User: I'd like to understand the surface that a nanobody covers on its target, a CmcI family methyltransferase from bacteria. The patch is mostly loops, edged by helix and strand, and it mixes aromatic rings with acidic side chains. These are the two chains I'm starting from, each numbered sequentially from its first residue.
Target sequence: MSLFQKLRLFRYNYIKNRNLTDIAISNGCDKWGAHFYTPHYESHFESLRNEKIILLEIGIGGYSNINYGGASLRMWKEFFKKGKIYGIDIYDKSKLDEKRIKTFQGSQVDNYFLEKVLKTSGCPDIIIDDGSHINEHIIESFKLLFPKLKNGGIYVVEDVQTSYWPDYGGDSENLDNPDTAINFFKSLVHSLNYQELLIEEYQPTYYDQNIISIQFYHNLIFIYKGSNDEPSNMVINNRILNK
Starting nanobody: EVQLQASGGGLVQAGGSLRLSCAASGRTDNLIRMAWFRQAPGKEREFVTAIGRSGKPLSYTDSVKGRFTISRDNAKNTVYLEMNSLKPEDTAVYYCATTDIFILPGKTEEEFFNYWGQGTQVTVSS

Backbone model:
């Protein structure tokens, strides 16, 4: 085997075996380096890597510069080799469109706009909020989009530190402030266990019925959608009954 | 596509008061911080104060603390600057500015603000 053949085989094996962190670095994506999100993303997404998934990401980057942004979209395209990657941003990023990447201009809290995006994309397997990081936008986008996520899908919220920053509607003085994104998602922990509630005439919420797990990491939250219907051992219809 | 209209400037005697307004229009829902800057004749533009989406004042430059108050009216997309006990040194063009760029708390540099109003003149005579 010649030296050139050995070098080509080495490069082929390196590219074929790349992890998400290496893919982020090569695409200039800040999900590694400025942040440390890629190991968590890989842990949750590796089983989907070879599937024909639909991913929708809020936030494309580059702000008003039409030639900048899209690093994370290209990272996801490379990681999900069969995936279709969709991005939304308040700025026009249509110059970043390429094979398996399509962008849309609009607000993450405009339901009419989001419905049009979903008509084109189909039902997402993965939704990532890397958008404005404004607390009321994070909460509202989740309310609008989580019901549209495919059953078994994953909803991700990035950069949760803004829950503590008044600029973004957050609060560091009252950590129990119910208007913050962190407290909204913390409250969904009770949805996981709703069948254990001893509340007269309790009506399960959509989130009670459709959230099956939540993972909190530093500034990053994963919410899994699925049928939350495993029965309680002791509580039936939110009351203790004689078995 | 964000437009800021500053108003309320004028001529006032030392010790007097003025109220400045900054009305935002266009694509305002993603704005995170509203700020006032001022530029005195022959000087560089300087930060005065800012307010976040929570409605809490974020900071005031030292020379205006206790005399100036920033507030906002969410229904009108308008930010106000109440200026009391005015001094000749407060004479400047006052600019409102805002941003939808992701910024860290406490950052007041002009580079973090991507939308600017035309300014309104405040003149304080002795």
What holds them together?

Reply: The centre is the target's loop from W165 to E173. In the nanobody's CDR3, F102 packs among the target's H133, T162, W165 and Y168, while P105 rests on W165. In CDR1, R33 pairs with the target's D167, and in CDR2, K56 pairs with E173. At the edges, D100 and Y115 hydrogen-bond to the target's Y91. Everything here, structures and binding outcomes alike, comes from computer models; nothing has been measured in a laboratory.

User: Start with a double swap: S to F at position 54 in CDR2, and D to I at position 100 in CDR3. Is predicted binding worse or better?

Reply: Much worse, by the prediction, so the starting design stays the current lead. S54 sat against the target's P166 with a backbone hydrogen bond, and D100 hydrogen-bonded to Y91. Neither new side chain is placed with confidence. Isoleucine cannot replace aspartate's side-chain hydrogen bond, and phenylalanine is far bulkier than serine; either could contribute, but the pair doesn't separate them.

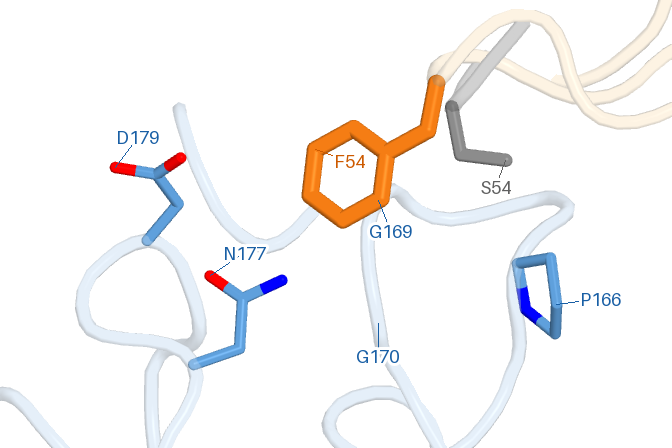
S54F, with the old side chain in gray, the new one in orange and target residues including P166 and G169 in blue. Here and below, any dashes link polar atoms that lie close in one sampled model; the text follows the consensus of the predictions, so the two can differ.

User: I only have budget for variants that improve binding. Does K to R at position 56, in CDR2, qualify?

Reply: It doesn't; predicted binding is flat, and the current lead stays. K56 forms a salt bridge with the target's E173. R56 keeps that bridge and adds one to D171. Both side chains are positively charged, which probably explains why they are interchangeable here, though the extra bridge brings no visible gain.

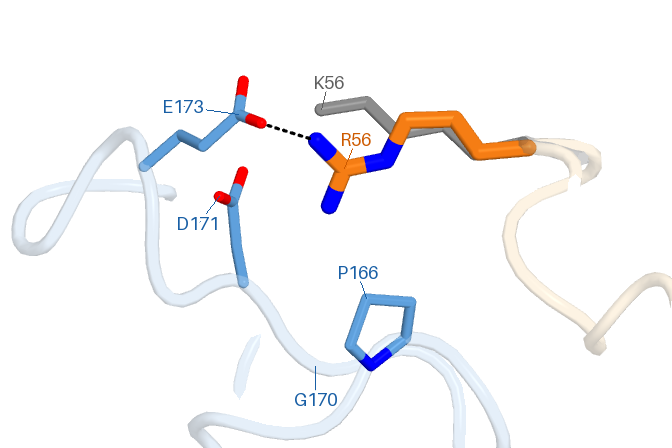
K56R beside the target's D171 and E173.

User: Can a candidate with S to D at position 54 and P to E at position 105 out-bind the current lead?

Reply: No, it's a predicted tie, and the lead is unchanged. D54 still packs on the target's P166 but loses the backbone hydrogen bond. E105 keeps P105's packing on W165, spreads onto P166 and D167, and hydrogen-bonds to D167's backbone. Against that, E105 puts a negative charge near D167's own, and K56 loses its bridge to E173. Gains and losses may simply offset.

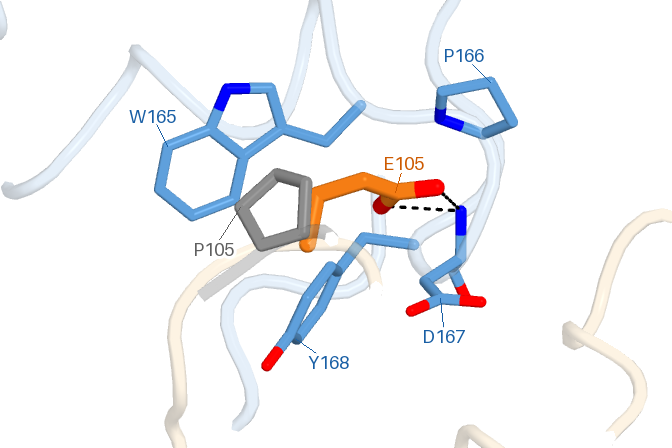
P105E near the target's W165, P166 and D167.

User: Now a triple: D to S at position 29 in CDR1, R to H at position 53 in CDR2, and I to E at position 101 in CDR3. Worse or better?

Reply: Better, according to the models, and all three swaps carry forward. On paper it looks like a loss: D29's hydrogen bonds to the target's H137 go, and so does R53's salt bridge with E136. H53 does keep its packing on I134 and Y168, E101 still packs on Y63, and S54 gains a hydrogen bond to P166's backbone. The contacts don't clearly explain the gain, and no single swap can claim it.

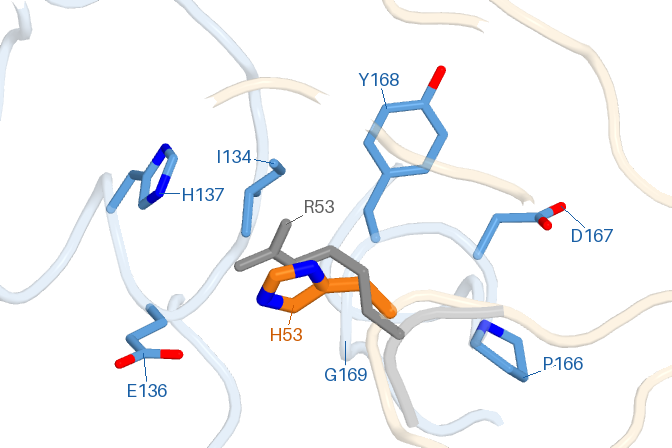
R53H among the target's I134, E136, D167 and Y168.

User: On that new lead, does I to V at position 103 in CDR3 qualify as an improvement?

Reply: It qualifies; predicted binding goes up, and V103 joins the current lead. Position 103 keeps its backbone hydrogen bond to the target's Y168, and the valine side chain now packs on D167 and Y168. The likely reason is that a slightly smaller nonpolar side chain settles better against this stretch of loop.

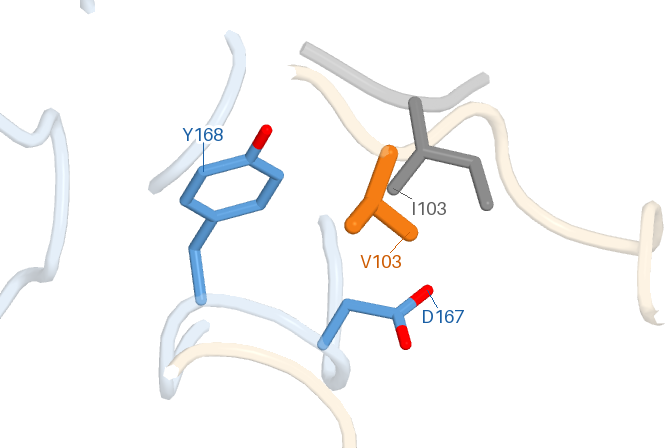
I103V beside the target's D167 and Y168.

User: Can G to V at position 52, in CDR2, out-bind the current lead?

Reply: No, it is predicted to fall far short, so G52 stays. The glycine only grazes the target's P166 and D167. V52 packs on both, yet neighbouring S54 loses its packing on P166 and G169 and its hydrogen bond to P166's backbone. Presumably the added bulk disturbs the neighbour's fit, costing more than the new contact returns.

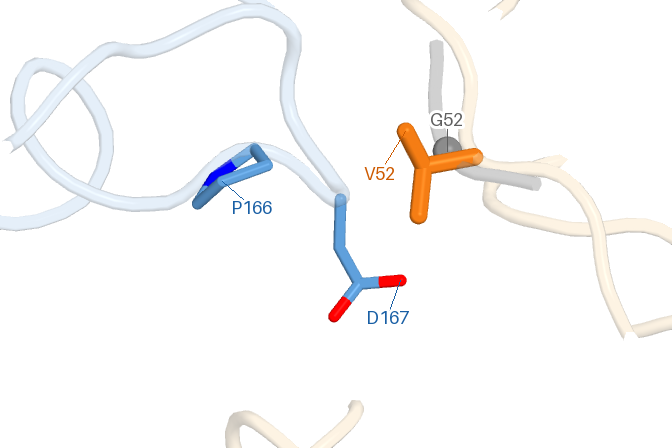
G52V next to the target's P166 and D167.

User: What about S to Q at position 54? Is binding worse or better?

Reply: Neither; it's expected to be about the same, and S54 is kept. Q54 holds the backbone hydrogen bond with the target's P166 and the packing on P166 and G169. It trades the side-chain bond to P166's backbone for one to D171, while N30 loses its packing on S132. One polar side chain seems to stand in for another here.

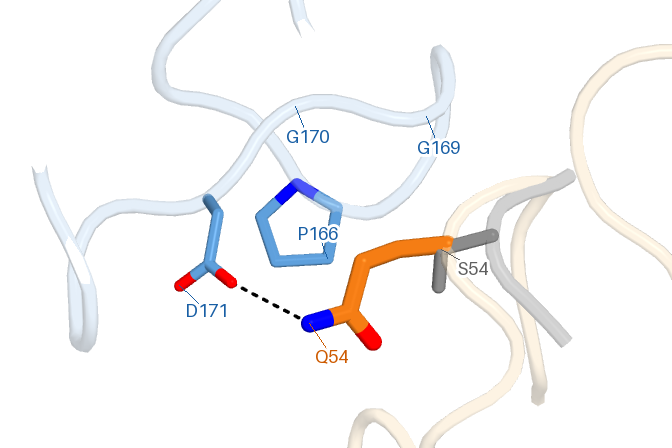
S54Q near the target's P166, G169 and D171.

User: Does P to T at position 105, in CDR3, earn a place in the budget?

Reply: It doesn't; predicted binding drops sharply, and P105 stays. The proline packs on the target's W165, whereas T105 makes no lasting contact. V103 also loses its packing on D167 and Y168. Threonine is smaller and more polar, so it probably makes a poor partner for the tryptophan.

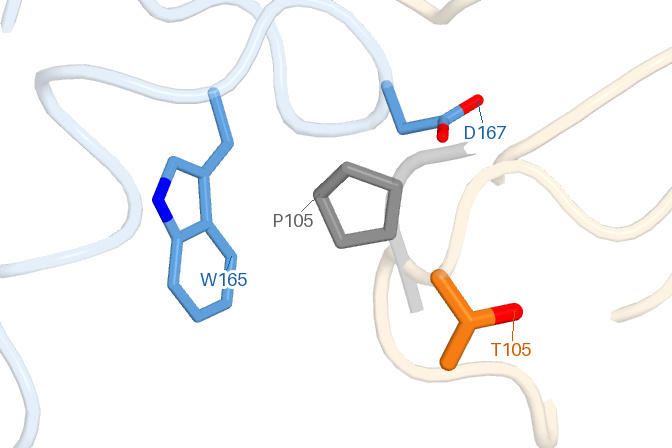
P105T by the target's W165 and D167.

User: Can R to K at position 33 in CDR1, together with L to G at position 104 in CDR3, out-bind the current lead?

Reply: Yes, the models say it can, and both swaps carry forward. K33 keeps the salt bridge with the target's D167 and packs on it as well. L104 had no lasting contact to lose, and G104 just grazes W165 and D167. Nearby, G106 gains a backbone hydrogen bond to D167, although H53 and S54 lose theirs to P166. Keeping a positive charge opposite D167 fits the result, but the two swaps aren't separated.

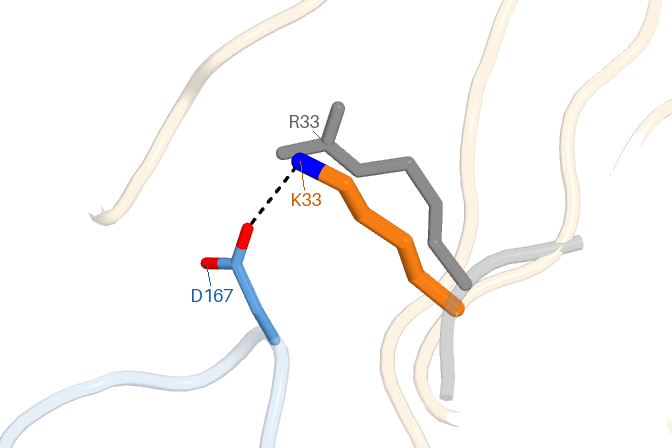
R33K facing the target's D167.

User: Position 58, in CDR2, sits near that same aspartate. Is L to R there worse or better?

Reply: Worse, by the prediction, and L58 is retained. The leucine packs on the target's P166 and D167; R58 finds no stable partner. P57 picks up some of that packing, but K56 loses its bridge to E173, and R27 and H53 lose packing on I90 and Y168. The spot seems to reward nonpolar contact more than another positive charge.

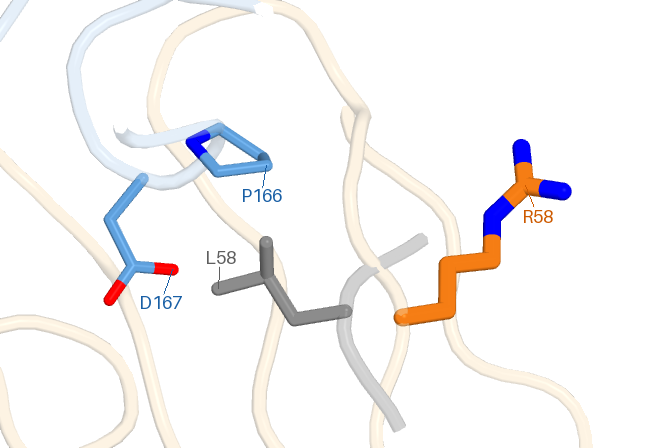
L58R near the target's P166 and D167.

User: Try three lysines at once: K to R at position 33, K to I at position 56 and K to F at position 107. Does that qualify?

Reply: It doesn't; predicted binding falls steeply, and the lysines remain. R33 reproduces K33's bridge and packing on the target's D167. I56, however, has no charge to pair with E173, a plausible part of the loss. F107 makes no stable contact, and G106 loses its backbone hydrogen bond to D167. The blame can't be divided with certainty.

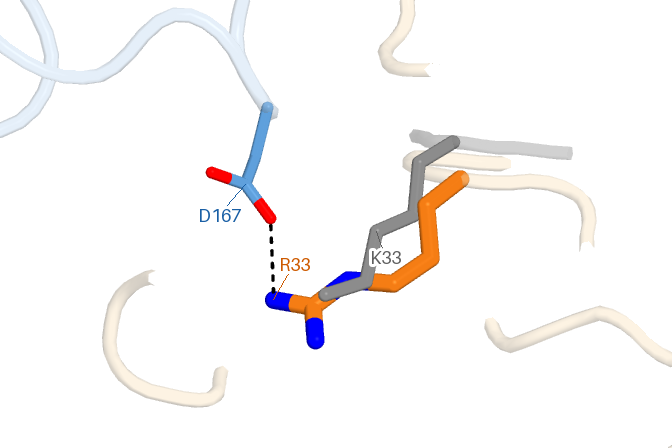
K33R facing the target's D167.

User: Can a CDR3 triple, F to M at position 102, V to F at position 103 and P to V at position 105, out-bind the current lead?

Reply: No, it is modelled as far weaker, and the lead holds. M102 keeps packing on the target's H133 and Y168 but leaves T162 and W165. F103 only grazes Y63 and Y168, without V103's backbone hydrogen bond, and V105 loses W165. Giving up aromatic and proline contact with the tryptophan probably hurts, though the three swaps are entangled.

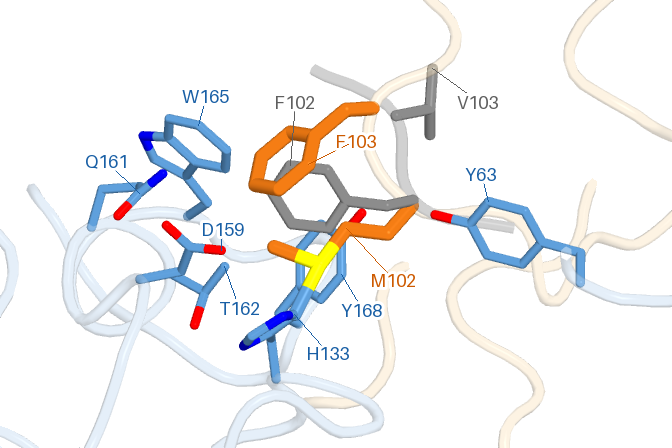
F102M and V103F among the target's Y63, H133, W165 and Y168.

User: What do S to F at position 29 and E to D at position 101 do together? Worse or better?

Reply: Worse, the models predict, so S29 and E101 stay. F29 keeps the backbone hydrogen bond to the target's H137 and adds packing on S107. D101 merely brushes Y63, where E101 packed. Aspartate's shorter side chain may reach less well, but the pair leaves each swap's share unknown.

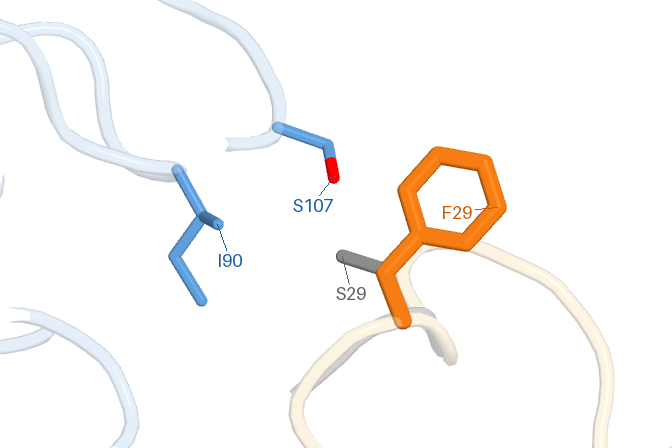
S29F near the target's I90 and S107.

User: Next, L to M at position 58, P to K at position 105 and Y to D at position 115. Worth the budget?

Reply: No; predicted binding falls a long way, and the lead is unchanged. M58 keeps its packing on the target's D167 but leaves P166. K105 loses W165, and D115 loses Y115's hydrogen bond to Y91. New hydrogen bonds from H53 and S54 don't make up for it. Trading proline for a charged side chain beside tryptophan is a likely cost, but not an isolated one.

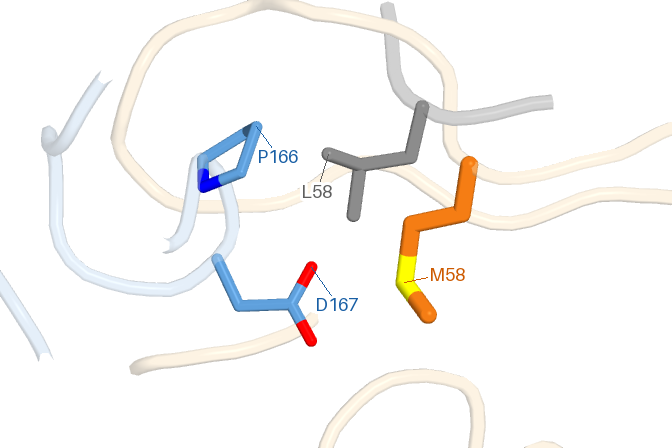
L58M beside the target's P166 and D167.

User: Can N to D at position 30 in CDR1, with E to L at position 101 and P to M at position 105, out-bind the current lead?

Reply: No, it falls far short in the predictions, and none of the three is kept. D30 holds the target's I90 but loses S132. L101 still packs on Y63, and M105 still packs on W165. With so much preserved, the contacts don't account for such a large drop.

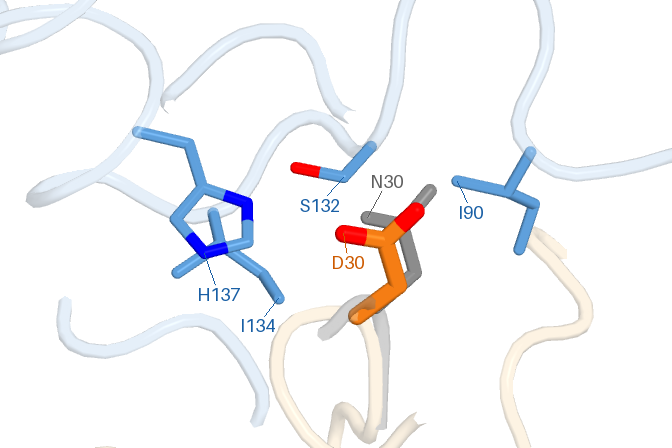
N30D near the target's I90 and S132.

User: H to R at position 53 would restore the starting residue. Is binding worse or better?

Reply: Worse, by the prediction, and H53 stays. R53 regains the salt bridge with the target's E136, keeps the packing on I134 and Y168, and adds a backbone hydrogen bond with P166. Only N30's packing on S132 goes. The contacts would suggest a gain, so they don't explain this result.

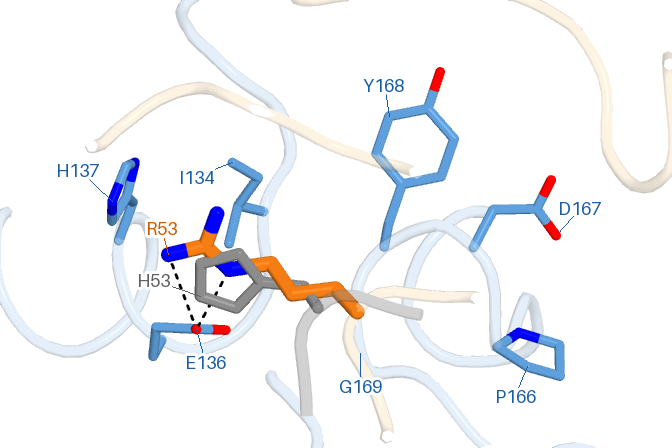
H53R among the target's I134, E136 and Y168.

User: And N to D at position 30, P to F at position 105 and Y to P at position 115: does that qualify?

Reply: It doesn't; binding is predicted to be far weaker, and the lead stands. F105 still packs on the target's W165, but D30 loses S132 and P115 loses the hydrogen bond to Y91. Proline has no side-chain group to replace tyrosine's hydroxyl, which may matter, though the swaps came together.

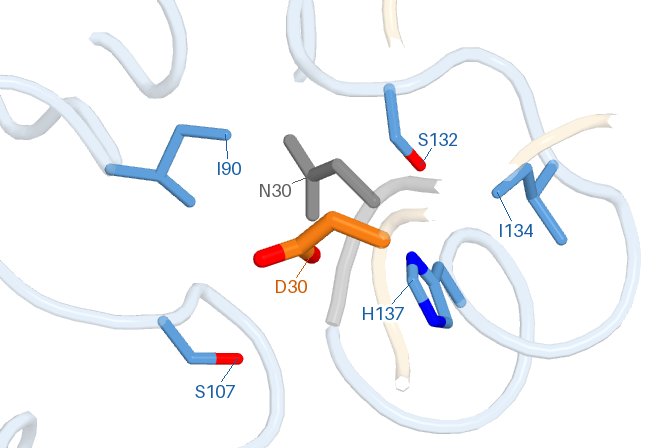
N30D near the target's I90 and S132.

User: So which design comes out on top?

Reply: The lead carrying D29S, R33K, R53H, I101E, I103V and L104G, which is predicted to bind far better than the starting design.
Final nanobody: EVQLQASGGGLVQAGGSLRLSCAASGRTSNLIKMAWFRQAPGKEREFVTAIGHSGKPLSYTDSVKGRFTISRDNAKNTVYLEMNSLKPEDTAVYYCATTDEFVGPGKTEEEFFNYWGQGTQVTVSS

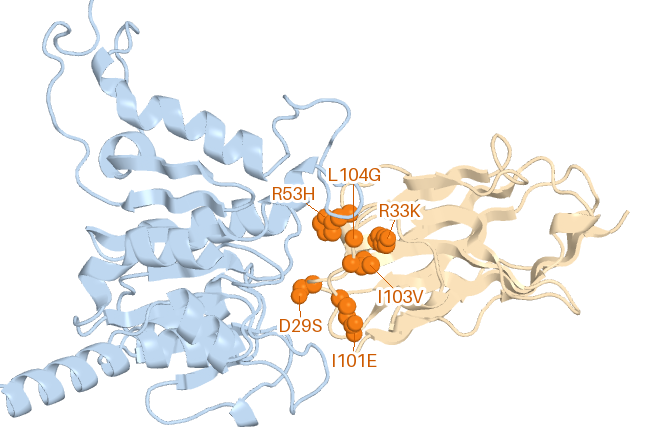
The whole final complex, target in pale blue and nanobody in pale orange, with the changed side chains as orange spheres.

User: What does this target want from a binder?

Reply: The predictions favor a nonpolar CDR3 core against the target's W165 and Y168. Keep F102, and keep valine at 103. Proline is the safest choice at 105: threonine alone was costly, glutamate tied alongside S54D, and every other replacement sat in a losing combination.

Around that core, they favor positive charge at 33 and 56, facing D167 and E173. Arginine matches lysine at 56; at 33 the preference for lysine is less certain, because it was never tested alone. Position 58 wants a nonpolar side chain, with leucine the best supported. Position 54 tolerates small or polar residues, and 52 should stay glycine.

Histidine is favored at 53, even though arginine gains a salt bridge there. Y115 and D100, both bonded to Y91, are best left alone, as is N30, though their replacements were tried only in combinations. The main things to avoid are bulk at 52, losing the contact with W165, and assuming that a longer list of contacts always brings a better predicted outcome.